# Antibody substitutions against a helix-turn-helix regulator

The target is a helix-turn-helix transcriptional regulator from Alphaproteobacteria: MAKREIPSTKRILARNLRQLRLARGFSQDDLAAEAGLRQALISAIEVGTANPTLDSLDRVASALKIDLSILLDRAAR

The starting antibody Fv, numbered sequentially along each chain: VH: QVQLQESGPGLVKPSQTLSLTCSFSGFSLDNFMVILGWIRQPSGKGLEWLAHINYIDRKHYNPSLKSRLTISKDTSKNQVSLKITSVTAADTAVYFCAHMEFFYAESTYWGQGTLVTVSS VL: DIQMTQSTSSLSASVGDRVTITCRASQSIADDLNWYQQKPGKAVKLLIYYADGLASGVPSRFSGSGSGTDYTLTISSLQQEDFATYFCQQIYGSTLTFGQGTKLEIK

Backbone model:
């Protein structure tokens, strides 16, 4: 199989966050409120433009009740 | 094995309420990634998403039909139901129940569908 | 509401042909798109998830590509069993809208 370009961490995070948020039934505002973050940060992560801190990602993972590693899981299918 | 089976009335008269039930096995609605949804397809036409429901009863409806739709679940019976009020001939379609997972999109399974005809 | 458009409703082709089916979203959906195959009397089958992921048990002649708003399903060498209707679906938002479908018929 030909070598494929590996998606950036920001691109993986964007998709995983959006899908996990939708699984919980959260709007971006709902997730932001639950995580103690601004909605603008959630939006920027999901568009792939943010470089969030580890503290912010910990808050997001806690709000979603998941292990942080799931947000960065490149093998999600 | 994920299994989904739709059941419905077959024939419904105009202005009545259409009630559909999806019986499922091989998964749990307590899994937060799982949603159950309803999709319909009129004869010779495309697929139309109607509604879905998740593990904590969060519900999402097709906005053009929202005032007429009610989705609910009964976890003790492994069932998800859809009601459509005030039906017309435009609601004649094959109705599908589907298991979908956000995040794990490959885990998507559909029932065989059940035909509902709205006729006088 | 995110609208999905499959501009070709019907396509005729012969066994062995390379076939391309297109799908356009009304806004960027960041590869959050599935492709399905539907045959009369059969359950709808997932072919491609997340724009380019091949679902388990699907032949390698099927592939998906695209990004942003423009996506394609390709069948590299059409087989007899591939005559069916193909749908795209966006899974980006909380509304899970479908394209209108493209019916692939034998020539």
């Amino acid at each position: 199989m030909a070598k494929r370009e590996i998606p950036s961490t920001k691109r993986i995070l964007a998709r995983n966050l959006r899908q996990l948020r939708l699984a919980r039934g959260f709007s971006q505002d709902d997730l932001a409120a639950e995580a103690g973050l601004r909605q603008a940060l959630i939006s920027a992560i999901e568009v792939g433009t943010a470089n969030p801190t580890l503290d912010s990602l910990d808050r997001v993972a806690s709000a979603l009740k998941i292990d942080l590693s799931i947000l960065l899981d490149r093998a999600a299918r | 094995q994920v299994q989904l089976q739709e059941s419905g009335p077959g024939l419904v008269k105009p202005s009545q309420t259409l009630s559909l039930t999806c019986s499922f096995s091989g998964f749990s609605l307590d899994n937060f990634m799982v949603i159950l949804g309803w999709i319909r397809q009129p004869s010779g036409k495309g697929l139309e998403w109607l509604a879905h429901i998740n593990y904590i009863d969060r519900k999402h409806y097709n906005p053009s039909l929202k005032s007429r739709l009610t989705i609910s679940k009964d976890t003790s019976k492994n069932q998800v139901s859809l009601k459509i009020t005030s039906v017309t001939a435009a609601d004649t379609a094959v109705y599908f129940c589907a298991h979908m997972e956000f995040f794990y999109a490959e885990s998507t399974y559909w029932g065989q569908g059940t035909l509902v005809t709205v006729s006088s | 509401d995110i609208q999905m458009t499959q501009s070709t409703s019907s396509l005729s082709a012969s066994v062995g042909d390379r076939v391309t089916i297109t799908c356009r979203a009304s806004q960027s959906i960041a590869d959050d798109l599935n492709w399905y195959q539907q045959k009369p009397g059969k359950a709808v089958k997932l072919l491609i998830y997340y724009a380019d992921g091949l679902a388990s048990g699907v032949p390698s002649r099927f592939s998906g590509s695209g990004s942003g708003t423009d996506y394609t399903l390709t069948i590299s060498s059409l087989q007899q069993e591939d005559f069916a209707t193909y749908f795209c679906q966006q899974i980006y938002g909380s509304t899970l809208t479908f394209g209108q479908g493209t019916k692939l018929e034998i020539k």

All structures and binding outcomes here are computed predictions, and none is a laboratory measurement.

## CDR-H3, CDR-H1 and the VL loops

The first mutant, VH F103P in CDR-H3, is predicted to be beneficial and becomes the incumbent, the best design so far, on which the next mutant is built and judged. Phe103 lies against target Asn16, Gln19, Leu20, Ile70 and Ala76. Proline keeps all but Ile70, though the backbone hydrogen bond to Gln19 disappears. Neighbouring VH Tyr104 gains a hydrogen bond to target Asp73, so the rigid ring may help by shaping the loop.

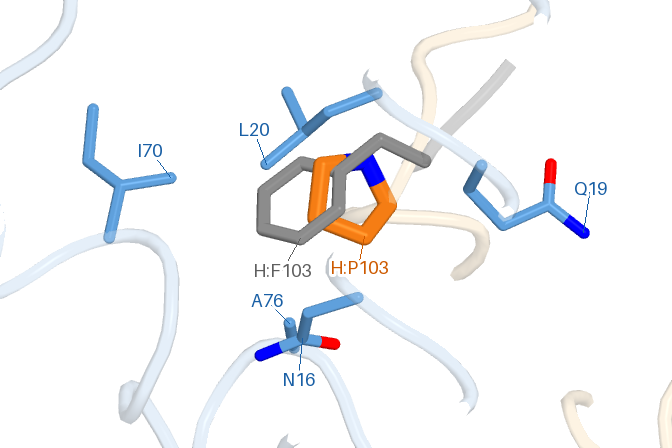
VH F103P, with the old side chain gray, the new one orange, and target Asn16, Gln19, Leu20, Ile70 and Ala76 blue. Throughout, dashed lines are the polar contacts of just the one model drawn; some don't hold up in repeat predictions, and the text doesn't count them.

With VH F32P in CDR-H1 and VL G53N in CDR-L2, predicted affinity increases greatly, and both are kept. VH Phe32 covers target Leu20, Ala23, Arg24 and Ile66, whereas proline rests on Lys65 and Ile66. VH Met33, Ile35 and Asn54 all gain contacts, suggesting that the smaller ring lets them settle onto the target. VL residue 53 remains peripheral, but neither substitution is tested alone.

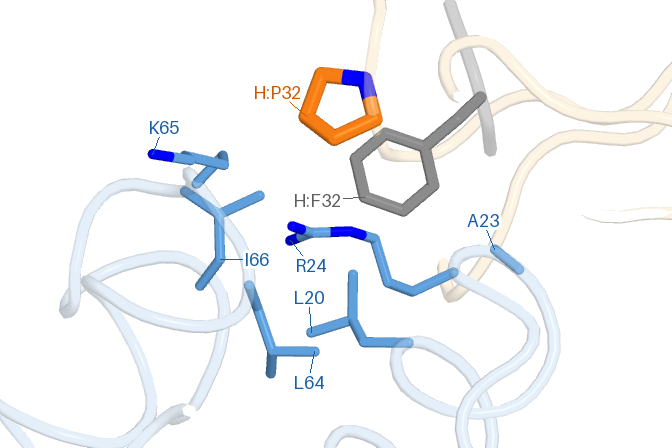
VH F32P beside target Leu20, Ala23, Arg24, Lys65 and Ile66.

The CDR-H3 pair VH P103N and Y104V is predicted to be highly deleterious. In the incumbent, Pro103 meets target Asn16, Leu20, Ile70 and Ala75; asparagine offers only a hydrogen bond to Asp73. Valine cannot make the tyrosine's bond to that aspartate, and the antibody shifts on the target. Lost nonpolar packing is a plausible cause.

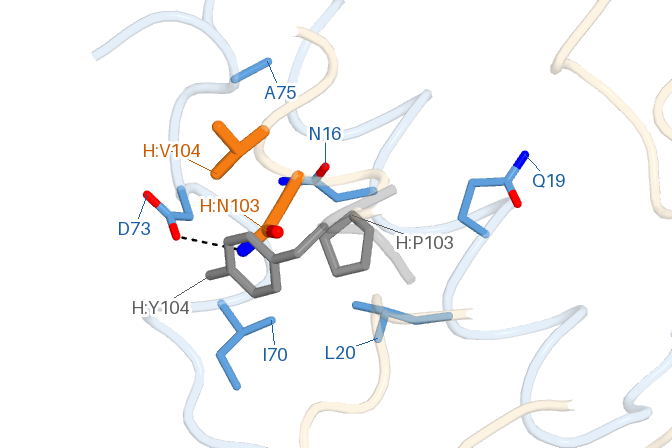
VH P103N and Y104V with target Asn16, Leu20, Ile70, Asp73 and Ala75.

Predicted affinity decreases with VH I35V in CDR-H1 and VL D32I in CDR-L1. Valine still reaches target Ala23. VL Asp32, however, forms salt bridges with target Arg15 and Arg18 and a hydrogen bond with Gln19, while isoleucine merely leans on Arg15 and Gln19. Removing the charge probably costs more than shortening VH Ile35.

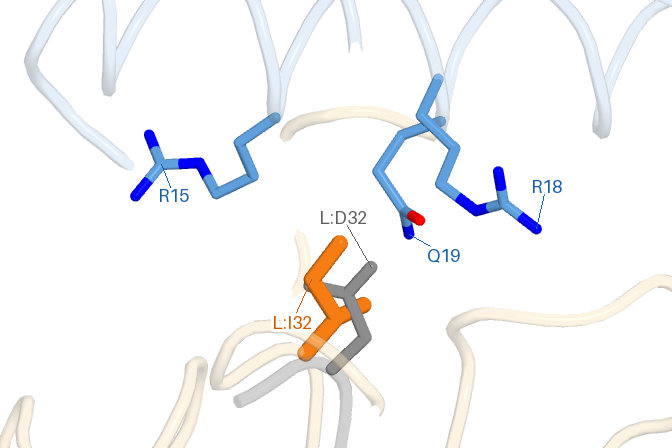
VL D32I facing target Arg15, Arg18 and Gln19.

## CDR-H2 and the VL rim

Combining VH N54D in CDR-H2 with VL S94K in CDR-L3 is predicted to be severely damaging. VH Asn54 hydrogen-bonds to the backbone of target Ala23 and Arg24 at a helix end, and aspartate loses both bonds. A carboxylate cannot donate to backbone carbonyls and may be repelled by them. VL residue 94 only grazes target Leu22 in either form.

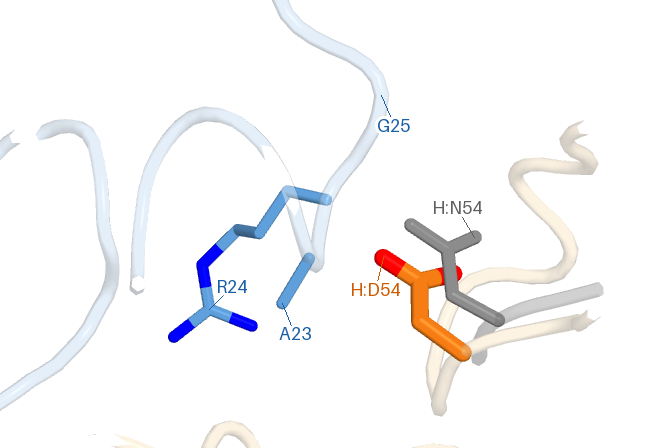
VH N54D near target Ala23, Arg24 and Gly25.

VH I56E, also in CDR-H2, is predicted to be advantageous and joins the incumbent. Isoleucine simply rests against target Arg24, while glutamate forms salt bridges with both Arg24 and Lys65. Matching the charge of this basic patch likely explains the gain.

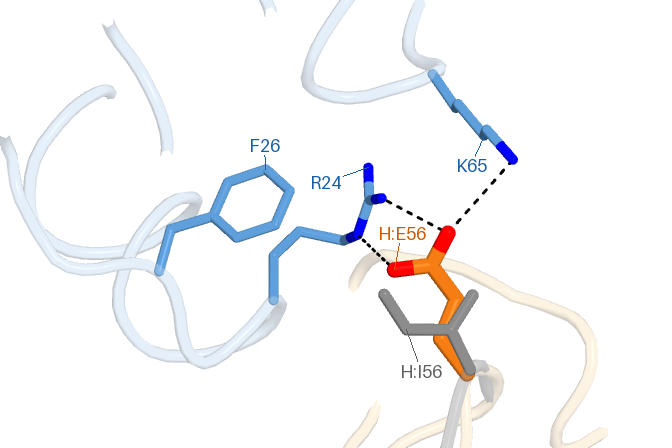
VH I56E with target Arg24, Phe26 and Lys65.

In CDR-L1, VL D31G is predicted to be neutral, so the incumbent stands. The aspartate's salt bridge to target Arg11 goes, and glycine scarcely reaches Arg15. Exposed ion pairs often contribute little because water competes for both partners, which may apply here.

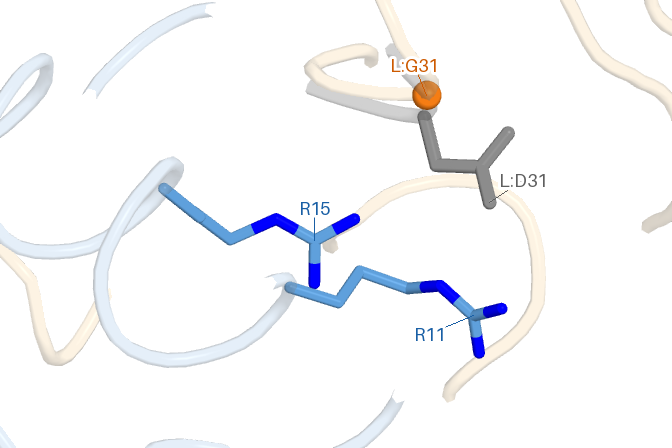
VL D31G near target Arg11 and Arg15.

Predicted affinity is essentially unchanged by VL N53E, which is not retained. A hydrogen bond to target Arg4 gives way to contact with Ala76, apparently an even exchange between two target loop residues.

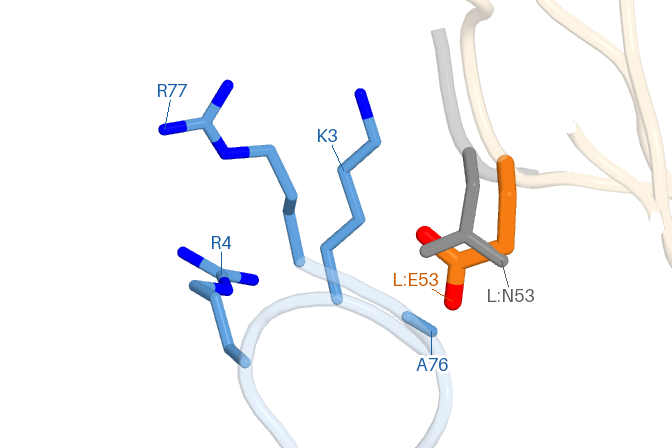
VL N53E among target Lys3, Arg4, Ala76 and Arg77.

VH R58Y in CDR-H2 is predicted to be tolerated, without displacing the incumbent. Arginine hydrogen-bonds to the backbone of target Gly25, lies along Gly25 and Phe26, and pairs with Asp30. Tyrosine instead sits against Arg24 and Gly25, and several other VH contacts lapse. The contacts do not explain why this costs so little.

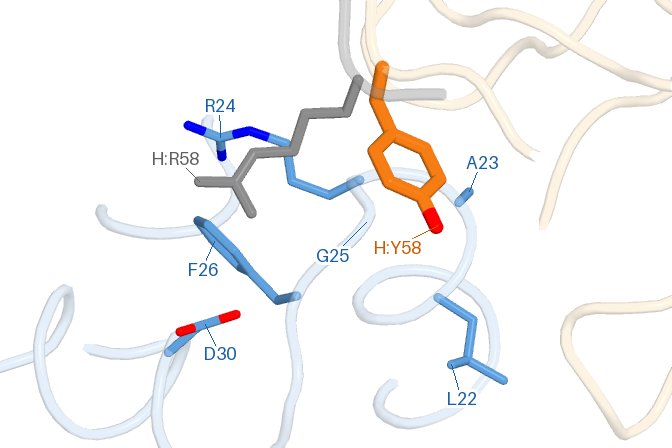
VH R58Y beside target Arg24, Gly25, Phe26 and Asp30.

The mutant carrying VH N54F and, in CDR-L3, VL G93T is predicted to be beneficial, and both substitutions carry forward. Phenylalanine trades the asparagine's backbone hydrogen bonds for packing across target Ala23, Arg24 and Gly25, while VH Pro32, Ile35 and Tyr55 add contacts. VL residue 93 stays at the fringe of target Leu22. An aromatic cover seems to suit this helix end, although its contribution is not isolated.

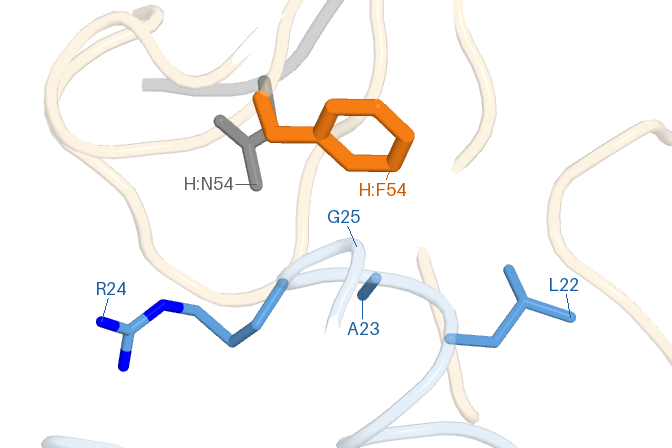
VH N54F over target Leu22, Ala23, Arg24 and Gly25.

## The VH loops around target Leu20 to Gly25

With VH P32F and Y55L, predicted affinity decreases sharply. Phenylalanine keeps target Lys65 but exchanges Ile66 for Arg24. In CDR-H2, Tyr55 lies against target Arg24 and Lys65, whereas leucine finds no lasting partner. VH Ile35, His60 and Pro103 also lose contacts, suggesting a poorer fit across all three loops.

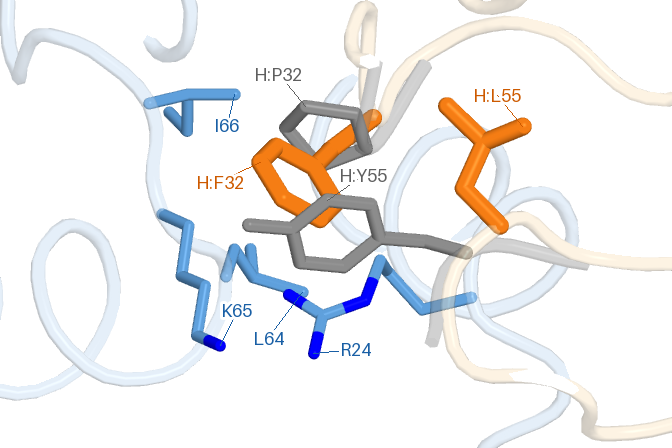
VH P32F and Y55L with target Arg24, Leu64, Lys65 and Ile66.

VH P103I together with VL S94Y is predicted to be strongly deleterious. Isoleucine touches target Asn16, Gln19 and Leu20 but gives up Ile70 and Ala75. The tyrosine reaches target Leu22, Gly25 and Phe26, yet VH Ile35 and VL Leu96 lose Leu22. Crowding by tyrosine, a less constrained CDR-H3, or both could be responsible.

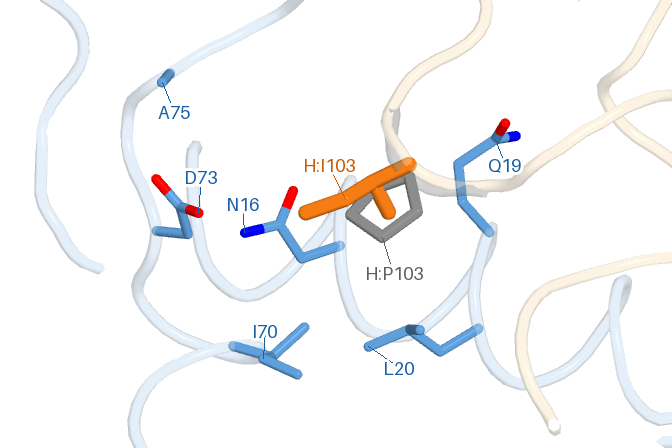
VH P103I among target Asn16, Gln19, Leu20, Ile70 and Ala75.

A large decrease in predicted affinity follows VH R58F with VL T93W. Phenylalanine loses the arginine's hold on target Gly25, Phe26 and Asp30 and only brushes Arg24; tryptophan hardly engages Arg21 and Leu22. Since VH R58Y is tolerated on an earlier incumbent, the missing salt bridge is unlikely to be the whole explanation. The absent hydroxyl, the bulky tryptophan or the now neighbouring VH Phe54 may matter.

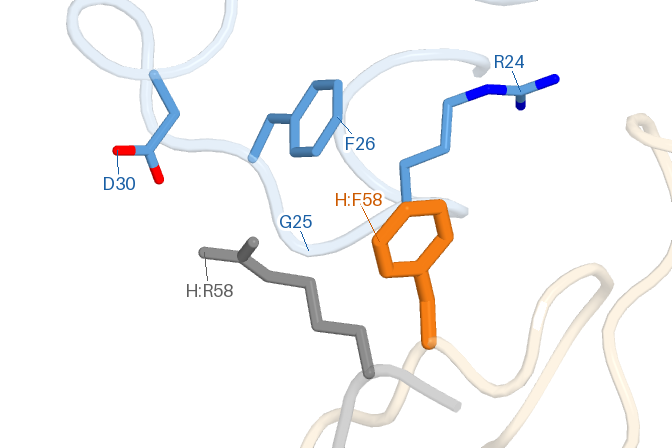
VH R58F near target Arg24, Gly25, Phe26 and Asp30.

On its own, VH P32W is predicted to be very damaging. Like phenylalanine, tryptophan contacts target Arg24 and Lys65 in place of the proline's Lys65 and Ile66, and VH Tyr55, Arg58 and Pro103 lose interactions. This single substitution supports the inference that a large ring here unsettles the surrounding interface.

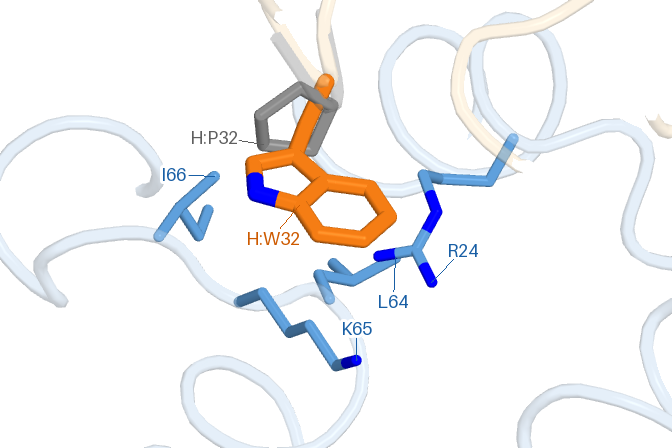
VH P32W beside target Arg24, Leu64, Lys65 and Ile66.

For VH M33N in CDR-H1 with VH T108G in CDR-H3, predicted affinity decreases steeply. Met33 fits against target Leu20, Ile66 and Ile70, a hydrophobic patch that asparagine leaves for a hydrogen bond to Arg24. Uncovering the patch is the likelier cause. VH residue 108 has no stable target contact either way, although glycine could loosen its loop.

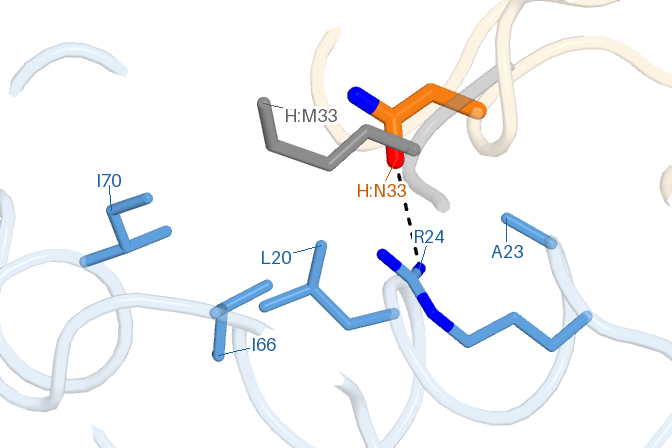
VH M33N with target Leu20, Arg24, Ile66 and Ile70.

## VL along target Arg15, Arg18 and Gln19

VL Y92R in CDR-L3 is predicted to be neutral and is left out. Both side chains lie against target Arg18, though arginine brings a like charge close. VL Asp32 loses its hydrogen bond to target Gln19, while VL Tyr50 gains contact with target Ala76. Retained packing may be enough at this position.

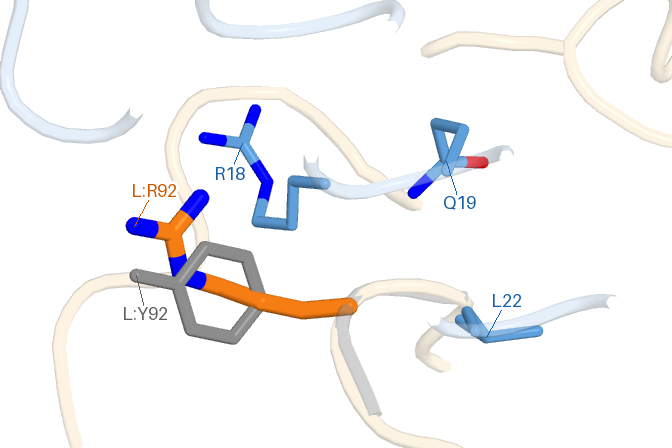
VL Y92R near target Arg18, Gln19 and Leu22.

Together, VL D32Y and N53Q are predicted to be deleterious. Tyrosine covers target Arg15, Arg18 and Gln19 without the aspartate's salt bridges or hydrogen bond, and glutamine loses the bond to Arg4. Because VL N53E loses that bond harmlessly, and the VL D32I mutant also fares worse, the missing charge is the better suspect.

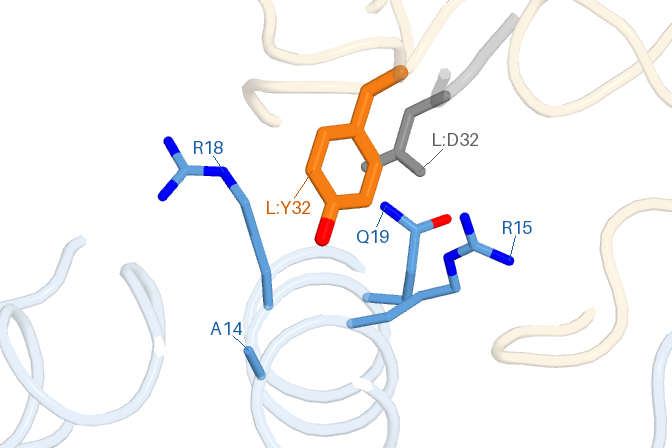
VL D32Y facing target Ala14, Arg15, Arg18 and Gln19.

## The whole interface

The best design carries VH F32P, N54F, I56E and F103P with VL G53N and G93T, and its predicted affinity is far above that of the start.

Its sequence: VH: QVQLQESGPGLVKPSQTLSLTCSFSGFSLDNPMVILGWIRQPSGKGLEWLAHIFYEDRKHYNPSLKSRLTISKDTSKNQVSLKITSVTAADTAVYFCAHMEFPYAESTYWGQGTLVTVSS VL: DIQMTQSTSSLSASVGDRVTITCRASQSIADDLNWYQQKPGKAVKLLIYYADNLASGVPSRFSGSGSGTDYTLTISSLQQEDFATYFCQQIYTSTLTFGQGTKLEIK

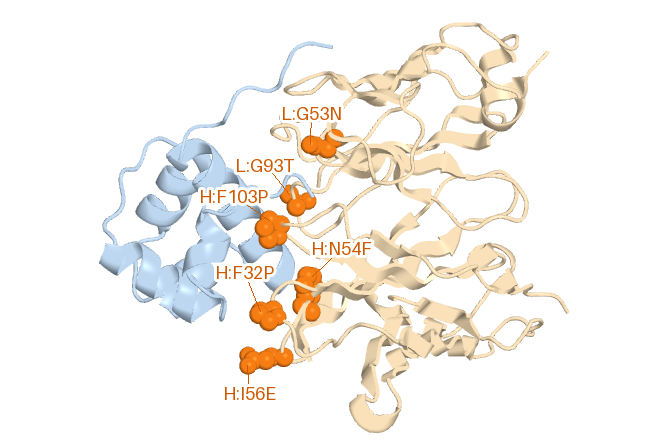
The final complex, with the target pale blue, the antibody pale orange and side chains that differ from the start as orange spheres.

The predictions favor compact, nonpolar side chains over target Leu20, Ile66 and Ile70: prolines at VH 32 and 103 and methionine at VH 33, with VH Tyr104 bonding to target Asp73 nearby. Around target Arg24, they favor aromatic rings at VH 54 and 55 and glutamate at VH 56. Opposite target Arg15, Arg18 and Gln19, they favor aspartate at VL 32. Several of these preferences rest on paired substitutions and remain inferences.

VL 31, 53 and 92 allow some variation, and VH 58 accepts tyrosine in the background tried. The predictions argue against bulky rings at VH 32, asparagine at VH 33 or 103, aspartate at VH 54 and hydrophobic replacements at VL 32. More tentatively, they also disfavor large side chains at VL 93 and 94.